The starting design was a 64-residue helical minibinder that laid its first two helices, and the loop between them, against the molybdopterin synthase sulfur carrier subunit from Dictyosteliales. Each effect came from comparing predicted interfaces, so structures and outcomes alike were computed, not measured.

Target sequence: MSNQFKILLFAKVKEVIGKDSIFIDLPLDESTSFNLIRKLKHIYPQISSTLEVSLLAVNQEYISRDQDIKINSNDEIAIIPPVSGG

Starting design: SREERIVRSAAELVEMGYTFEEVADFVLGFNASAGPGESPEAIRALTEANLQEVRELLEERRAQ

Structure prediction before any mutation:
């Protein structure tokens, strides 16, 4: 069984992927922020380096990239790339 | 509230060095994702109100 997550995209990430949002499936026992980022890098290798330096927002709170948290299918998730030149 | 979190998180992006144009896009994106039941005009009006709240919050922080 799996959860589906809607990921809001902005700036460079939105431009490269060409969409305002995407959907990512994760197994129930792998529904964590680290696994989400790992799967995004796998599906979209062209944004992998940008993802490494992007902010992750869950329900309008910025989550440390050093912190692995559980995510649920009703969470609002966004990838916010760094300021230009970063 | 969600709206309060949007305003607070947007103000934090400005403090991190994002341009106001970038922050406006973030606020619009969060408001548009809230649900398909809102008209584009209502989403835009909410976004403009939220951005004004961001400006006011930042001015309050600068005055301290």

On the binder's first helix, Arg2 formed a salt bridge with target Glu76, and Arg5 hydrogen-bonded to target Gln60 and the Asn59 backbone. Binder Ile6 and Ser9 also touched Gln60, while Ser9, Glu12, Leu13 and Met16 gathered around target Tyr62. From the binder's loop, Tyr18 lay against target Leu55 and the stretch from Ile80 to Val83, hydrogen-bonding to the Pro81 backbone.

On the binder's second helix, Asp25 paired with target Lys14, Phe26 covered target Phe10 and Ile80, and Phe30 covered target Leu8 and Ala78. Binder Ser33 touched target Leu8 and hydrogen-bonded to Glu76. This design was the first baseline, the best so far, from which candidates were made.

Y18M/F26W yielded a binder predicted to grip the target far less firmly than the baseline. The candidate could not be placed reliably, so its contacts were unknown. Methionine lacked both the ring and the hydroxyl that binder Tyr18 had offered the target's proline-containing loop, and tryptophan added bulk where Phe26 had met target Phe10 and Ile80. Either change could have been responsible.

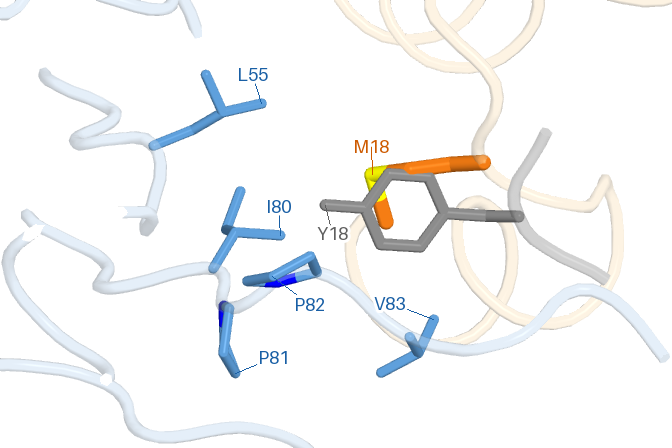
Y18M, with the old side chain in gray, the new one in orange, and target Leu55, Ile80, Pro81, Pro82 and Val83 in blue. Only one of the repeated predictions is pictured each time, with dashes for its possible hydrogen bonds; the discussion ignores those that don't recur across predictions.

In the modelled complex, R5T/I6Y/F26P was strongly affinity-reducing, and no dependable binding arrangement emerged. Threonine was probably too short to reproduce binder Arg5's hydrogen bonds, and tyrosine put a large ring where Ile6 had touched target Gln60. Proline removed the Phe26 ring and, lacking a backbone amide hydrogen, may also have distorted the binder's second helix.

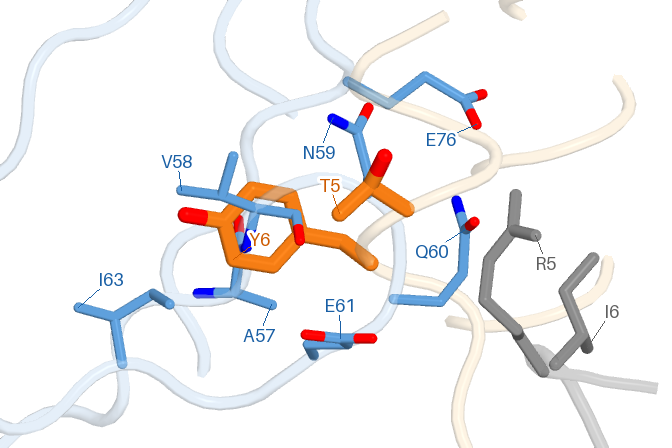
I6Y and R5T laid onto the earlier design's pose, near target Asn59, Gln60 and Glu61.

The binder with Y18F/F30L was predicted to underperform the baseline by a wide margin. Its position on the target was uncertain. Both changes kept hydrophobic side chains, but one removed the hydroxyl suited to bonding with target Pro81, and the other shrank the group covering target Leu8 and Ala78. Their effects could not be separated.

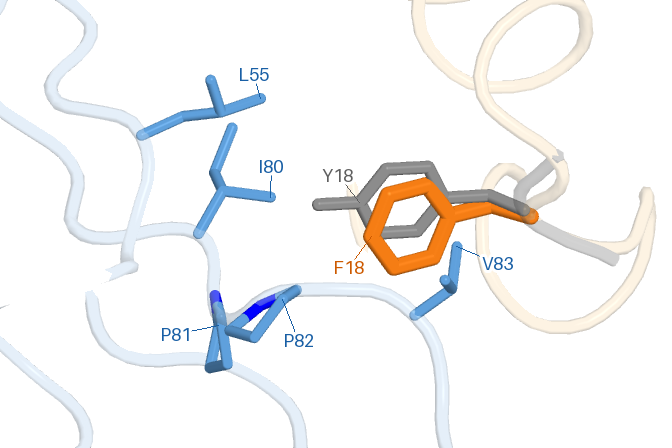
Y18F laid onto the earlier design's pose, with target Leu55 and Ile80 through Val83.

L13M/F26W made predicted binding much weaker. Binder Met13 kept target Tyr62 but lost Ile80, while Trp26 retained target Phe10 and Ile80 and added Ala57. Elsewhere, binder Ser9 gained a hydrogen bond to the target Gln60 backbone, and Arg5 stopped packing against that residue. The larger ring may have shifted the fit, but these modest rearrangements did not explain so large a loss.

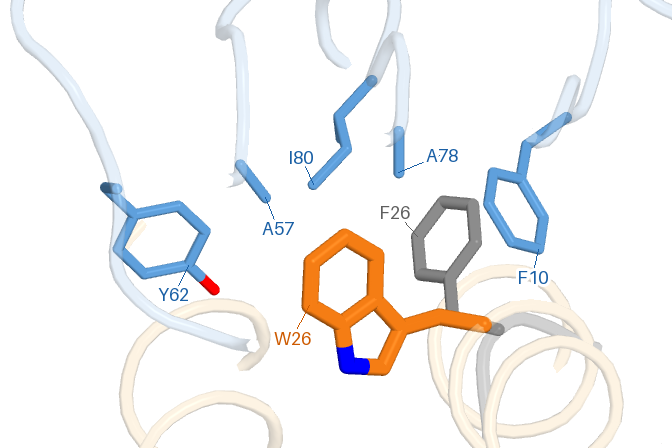
F26W among target Phe10, Ala57, Tyr62, Ala78 and Ile80.

With E12D/S33N in place, predicted binding rose, and this candidate became the baseline. The shorter Asp12 largely withdrew from target Tyr62. Binder Asn33 kept serine's contacts with target Leu8 and Glu76 and added a hydrogen bond to target Lys6. An amide can donate and accept hydrogen bonds at once, which plausibly suited this pair of oppositely charged neighbours, although E12D may also have contributed.

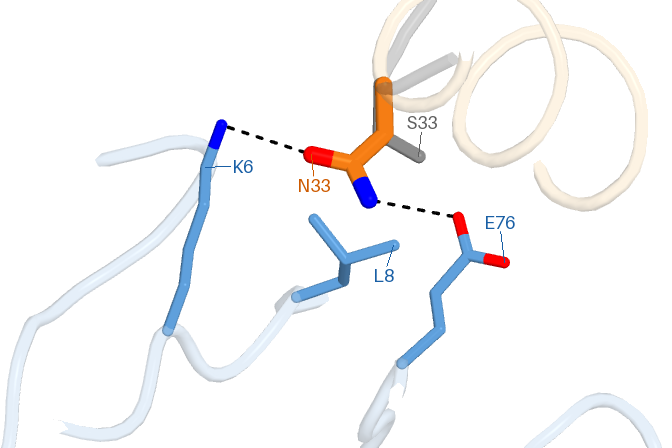
S33N beside target Lys6, Leu8 and Glu76.

E22Q/D25N/F30N gave a binder expected to hold the target far less firmly than the new baseline. No trustworthy placement was found. All three changes altered contacts of the second helix: Glu22 had hydrogen-bonded to target Ser84, Asp25 had paired with target Lys14, and Phe30 had rested on target Leu8, Glu76 and Ala78. Removing two charges while setting a polar amide over a largely nonpolar patch was a likely cause.

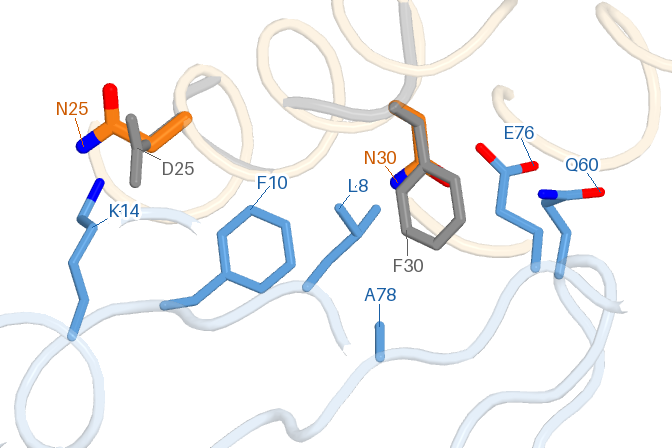
F30N and D25N laid onto the earlier design's pose, near target Leu8, Lys14, Glu76 and Ala78.

The I6V/Y18F variant was computed to be affinity-reducing. Binder Val6 still touched target Gln60, and Phe18 kept the ring's contacts from target Ile80 to Val83. The visible loss was the hydrogen bond to the Pro81 backbone. That suggested a useful role for the tyrosine hydroxyl in this setting, though the change was not tested alone.

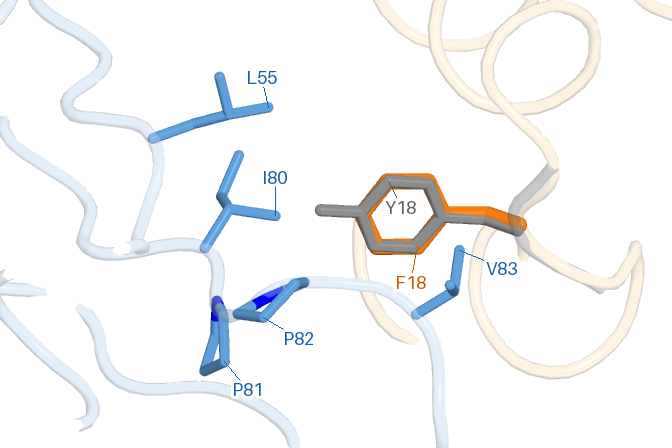
Y18F with target Leu55, Ile80, Pro81, Pro82 and Val83.

The binder with Y18F/G29Y fell far short of the baseline in predicted binding. Phe18 lost target Pro81 and Pro82 and met Phe10 and Ala11 instead. On the second helix, Tyr29 leaned on target Leu8, which glycine had only grazed, while binder Asn33 lost that contact. Binder Leu13 also traded target Ile80 for Phe10, and Glu22 lost its bond to target Ser84, suggesting that the whole interface had shifted.

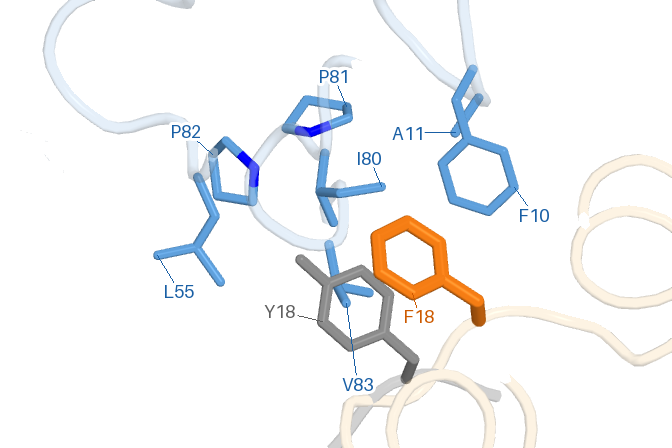
Y18F with target Phe10, Ala11, Leu55 and Ile80 through Val83.

A10G/Y18F made modelled binding far weaker and left the binder without a reliable position. Binder Ala10 had made no lasting target contact, but glycine favors helices much less than alanine does. A looser first helix may therefore have compounded the loss of the Tyr18 hydroxyl.

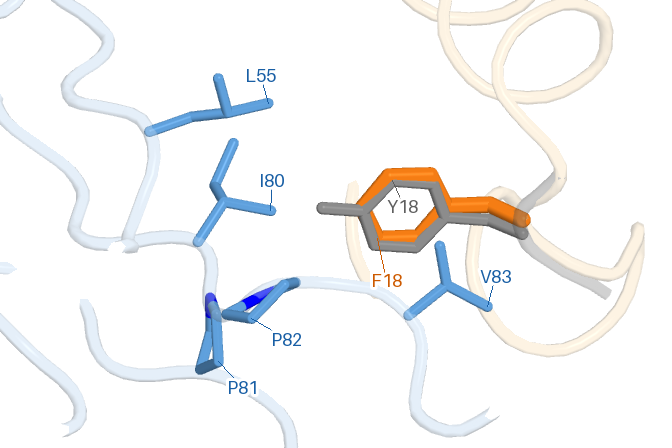
Y18F shown against target Leu55 and Ile80 through Val83.

With F26R/F30V in place, predicted binding fell sharply. The complex was too uncertain to read new contacts. The two binder rings had covered target Leu8, Phe10, Ala78 and Ile80, and a charged arginine and a small, branched valine were probably a poor match for that hydrophobic surface.

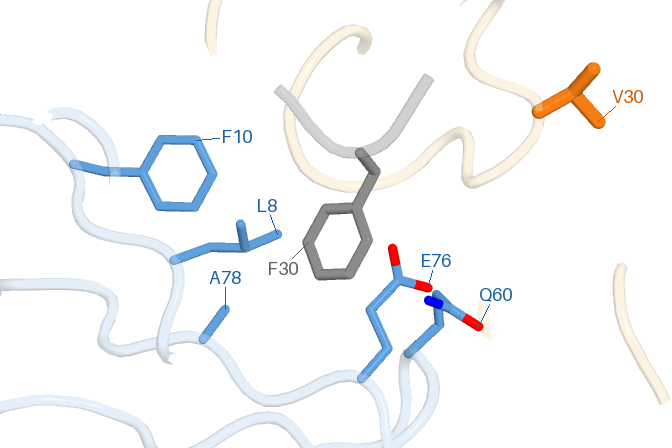
F30V laid onto the earlier design's pose, near target Leu8, Phe10, Glu76 and Ala78.

D12R/N33S yielded a binder predicted to grip less firmly than the baseline. Arg12 reached target Tyr62, but binder Met16 lost its contact with that ring and Leu13 lost target Ile80. Returning to Ser33 gave up the hydrogen bond to target Lys6. This fitted a benefit from asparagine, although arginine could equally have disturbed the first helix's packing.

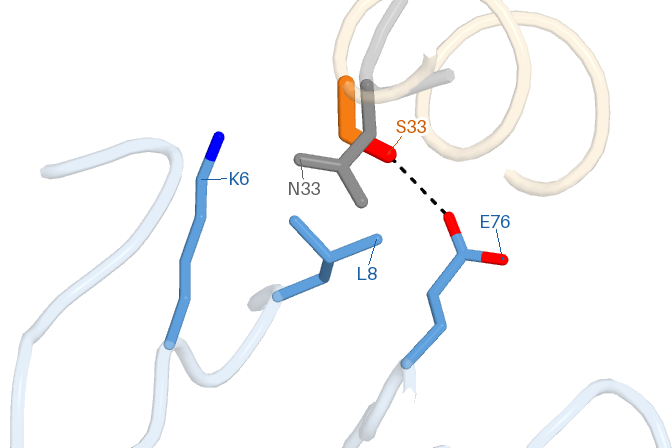
N33S beside target Lys6, Leu8 and Glu76.

For the modelled complex, R5L/G17I was heavily affinity-reducing, with no convincing docked arrangement. Leucine's side chain could not replace binder Arg5's hydrogen bonds to target Asn59 and Gln60. Binder Gly17 had only brushed target Val83, but glycine permits backbone turns that isoleucine resists, so the change may have strained the loop carrying Tyr18.

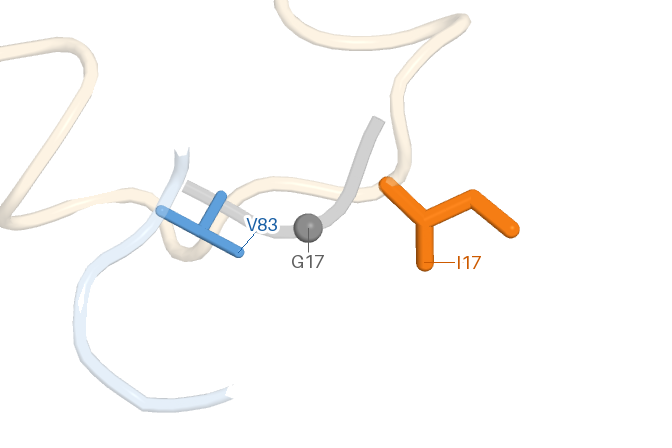
G17I laid onto the earlier design's pose, next to target Val83.

The binder with S9A/L28Y/F30L was predicted to outbind the baseline, and replaced it. Ala9 kept both the packing and the backbone hydrogen bond with target Tyr62, neither of which needed serine's hydroxyl. Binder position 28 had no steady target contact before or after, and Leu30 kept target Glu76 while losing Leu8 and Ala78. Binder Ile6, Leu13 and Glu22 also shed contacts, so the contacts did not explain the gain. Alanine and leucine both favor helices and may have steadied the fold.

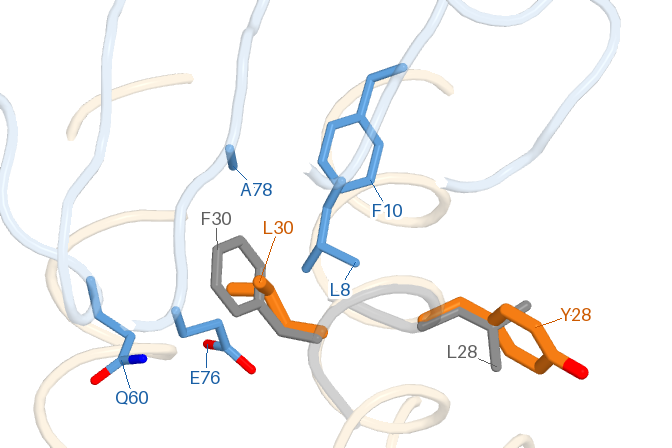
F30L and L28Y, with target Leu8, Phe10, Gln60, Glu76 and Ala78.

Y18F/G29M made predicted binding little different, and the baseline was kept. Phe18 lost target Leu55, Pro81 and Pro82 but gained Phe10, as did binder Leu13. Met29 reached target Leu8, while the salt bridge from binder Asp25 to target Lys14 disappeared. New hydrophobic packing may have offset the lost polar contacts, so the Tyr18 hydroxyl was not indispensable in every setting.

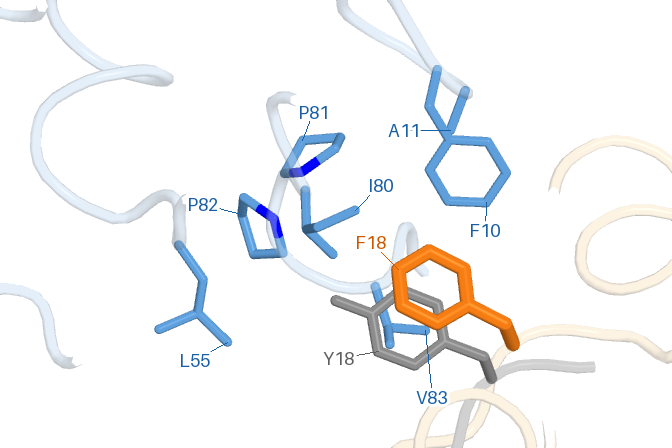
Y18F near target Phe10, Ala11, Leu55 and Ile80 through Val83.

With I6V/G29M/A32Q in place, computed binding stayed about level, and the changes were not carried forward. Val6 only skimmed target Gln60, as isoleucine had, and binder position 32 remained without steady contact. Met29 again met target Leu8, and the salt bridge to target Lys14 was again lost. Binder Leu13 and Tyr18 gained target Phe10, with Tyr18 giving up target Ile80 and Pro82. Both Met29 candidates thus seemed to exchange contacts without a net benefit.

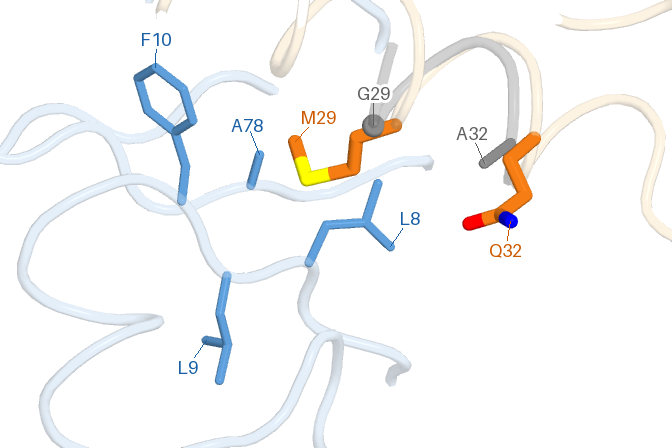
G29M and A32Q, with target Leu8, Leu9, Phe10 and Ala78.

L30F/N33A/A49E produced a binder expected to hold the target less firmly than the baseline. The restored Phe30 covered target Leu8, Phe10 and Ala78, but Ala33 kept only target Leu8 and lost the hydrogen bonds to Lys6 and Glu76. Glu49, on the binder's third helix, made no steady target contact. The lost bonds may have outweighed the extra packing, though the other two changes could have carried costs of their own.

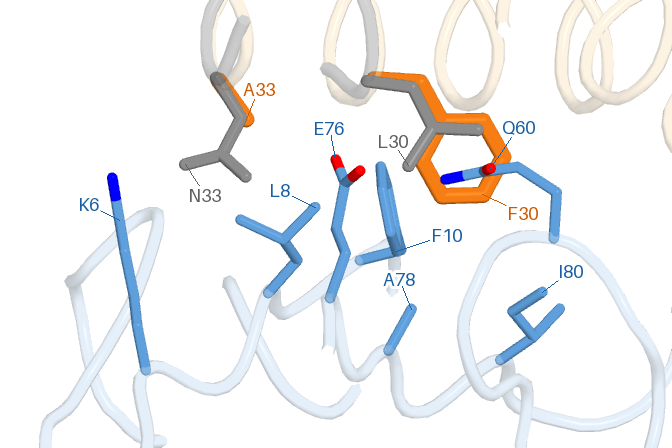
L30F and N33A near target Lys6, Leu8, Phe10, Glu76 and Ala78.

The I6V/N50L variant was predicted to be affinity-enhancing and became the baseline. Val6, like Ile6, made only glancing contact with target Gln60, and position 50 on the third helix had no steady target contact as either residue. The contacts offered no explanation. Leucine may have stabilized the binder's own fold, but neither change was isolated.

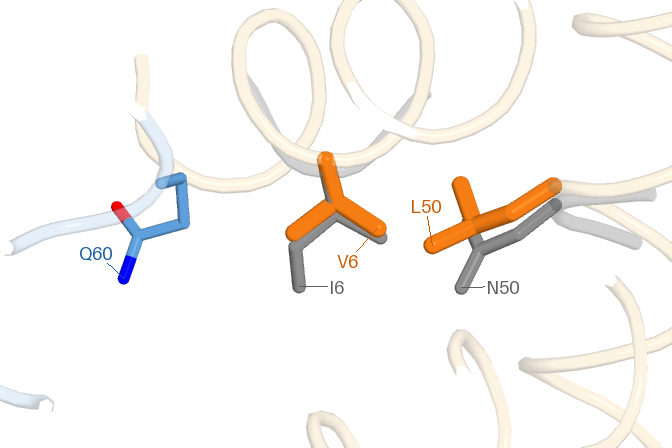
I6V and N50L, with target Gln60.

That candidate was the best overall. It carried I6V/S9A/E12D/L28Y/F30L/S33N/N50L, had a confidently modelled interface, and was predicted to bind far better than the starting design.

Final design: SREERVVRAAADLVEMGYTFEEVADFVYGLNANAGPGESPEAIRALTEALLQEVRELLEERRAQ

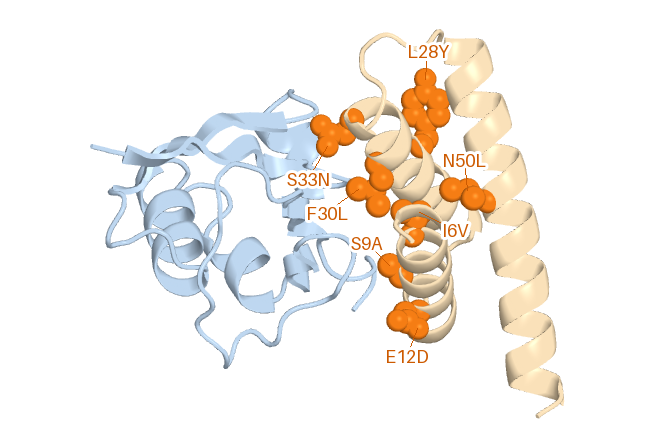
The whole final complex, with the target in pale blue, the binder in pale orange, and side chains that differ from the start as orange spheres.

Taken together, the predictions favored a hydrophobic centre bordered by specific polar contacts. At the centre, binder Phe26 covered target Phe10 and Ile80, while a small Ala9 and the nonpolar Leu13 and Met16 surrounded target Tyr62. Tyrosine was the best-supported choice at binder position 18, offering a ring for target Leu55 and Ile80 through Val83 and a hydrogen bond to the Pro81 backbone. At the edges, the favored design kept Arg2 for target Glu76, Arg5 for target Asn59 and Gln60, Asp25 for target Lys14, and the Asn33 amide between target Lys6 and Glu76. Binder position 30 accommodated phenylalanine or leucine, depending on the accompanying changes.

The predictions disfavored candidates with tryptophan, proline or arginine at binder position 26, asparagine or valine at 30, or tyrosine at 29, as well as those that replaced Arg5 or Asn33 and most that replaced Tyr18. Candidates that put glycine into the first helix or removed it from the loop also fared badly. Because every candidate combined changes, these were warnings about combinations rather than verdicts on single residues. Added contacts alone did not foretell stronger predicted binding, and the gains came from candidates that left Arg5, Tyr18 and Phe26 intact while adjusting the residues around and behind them.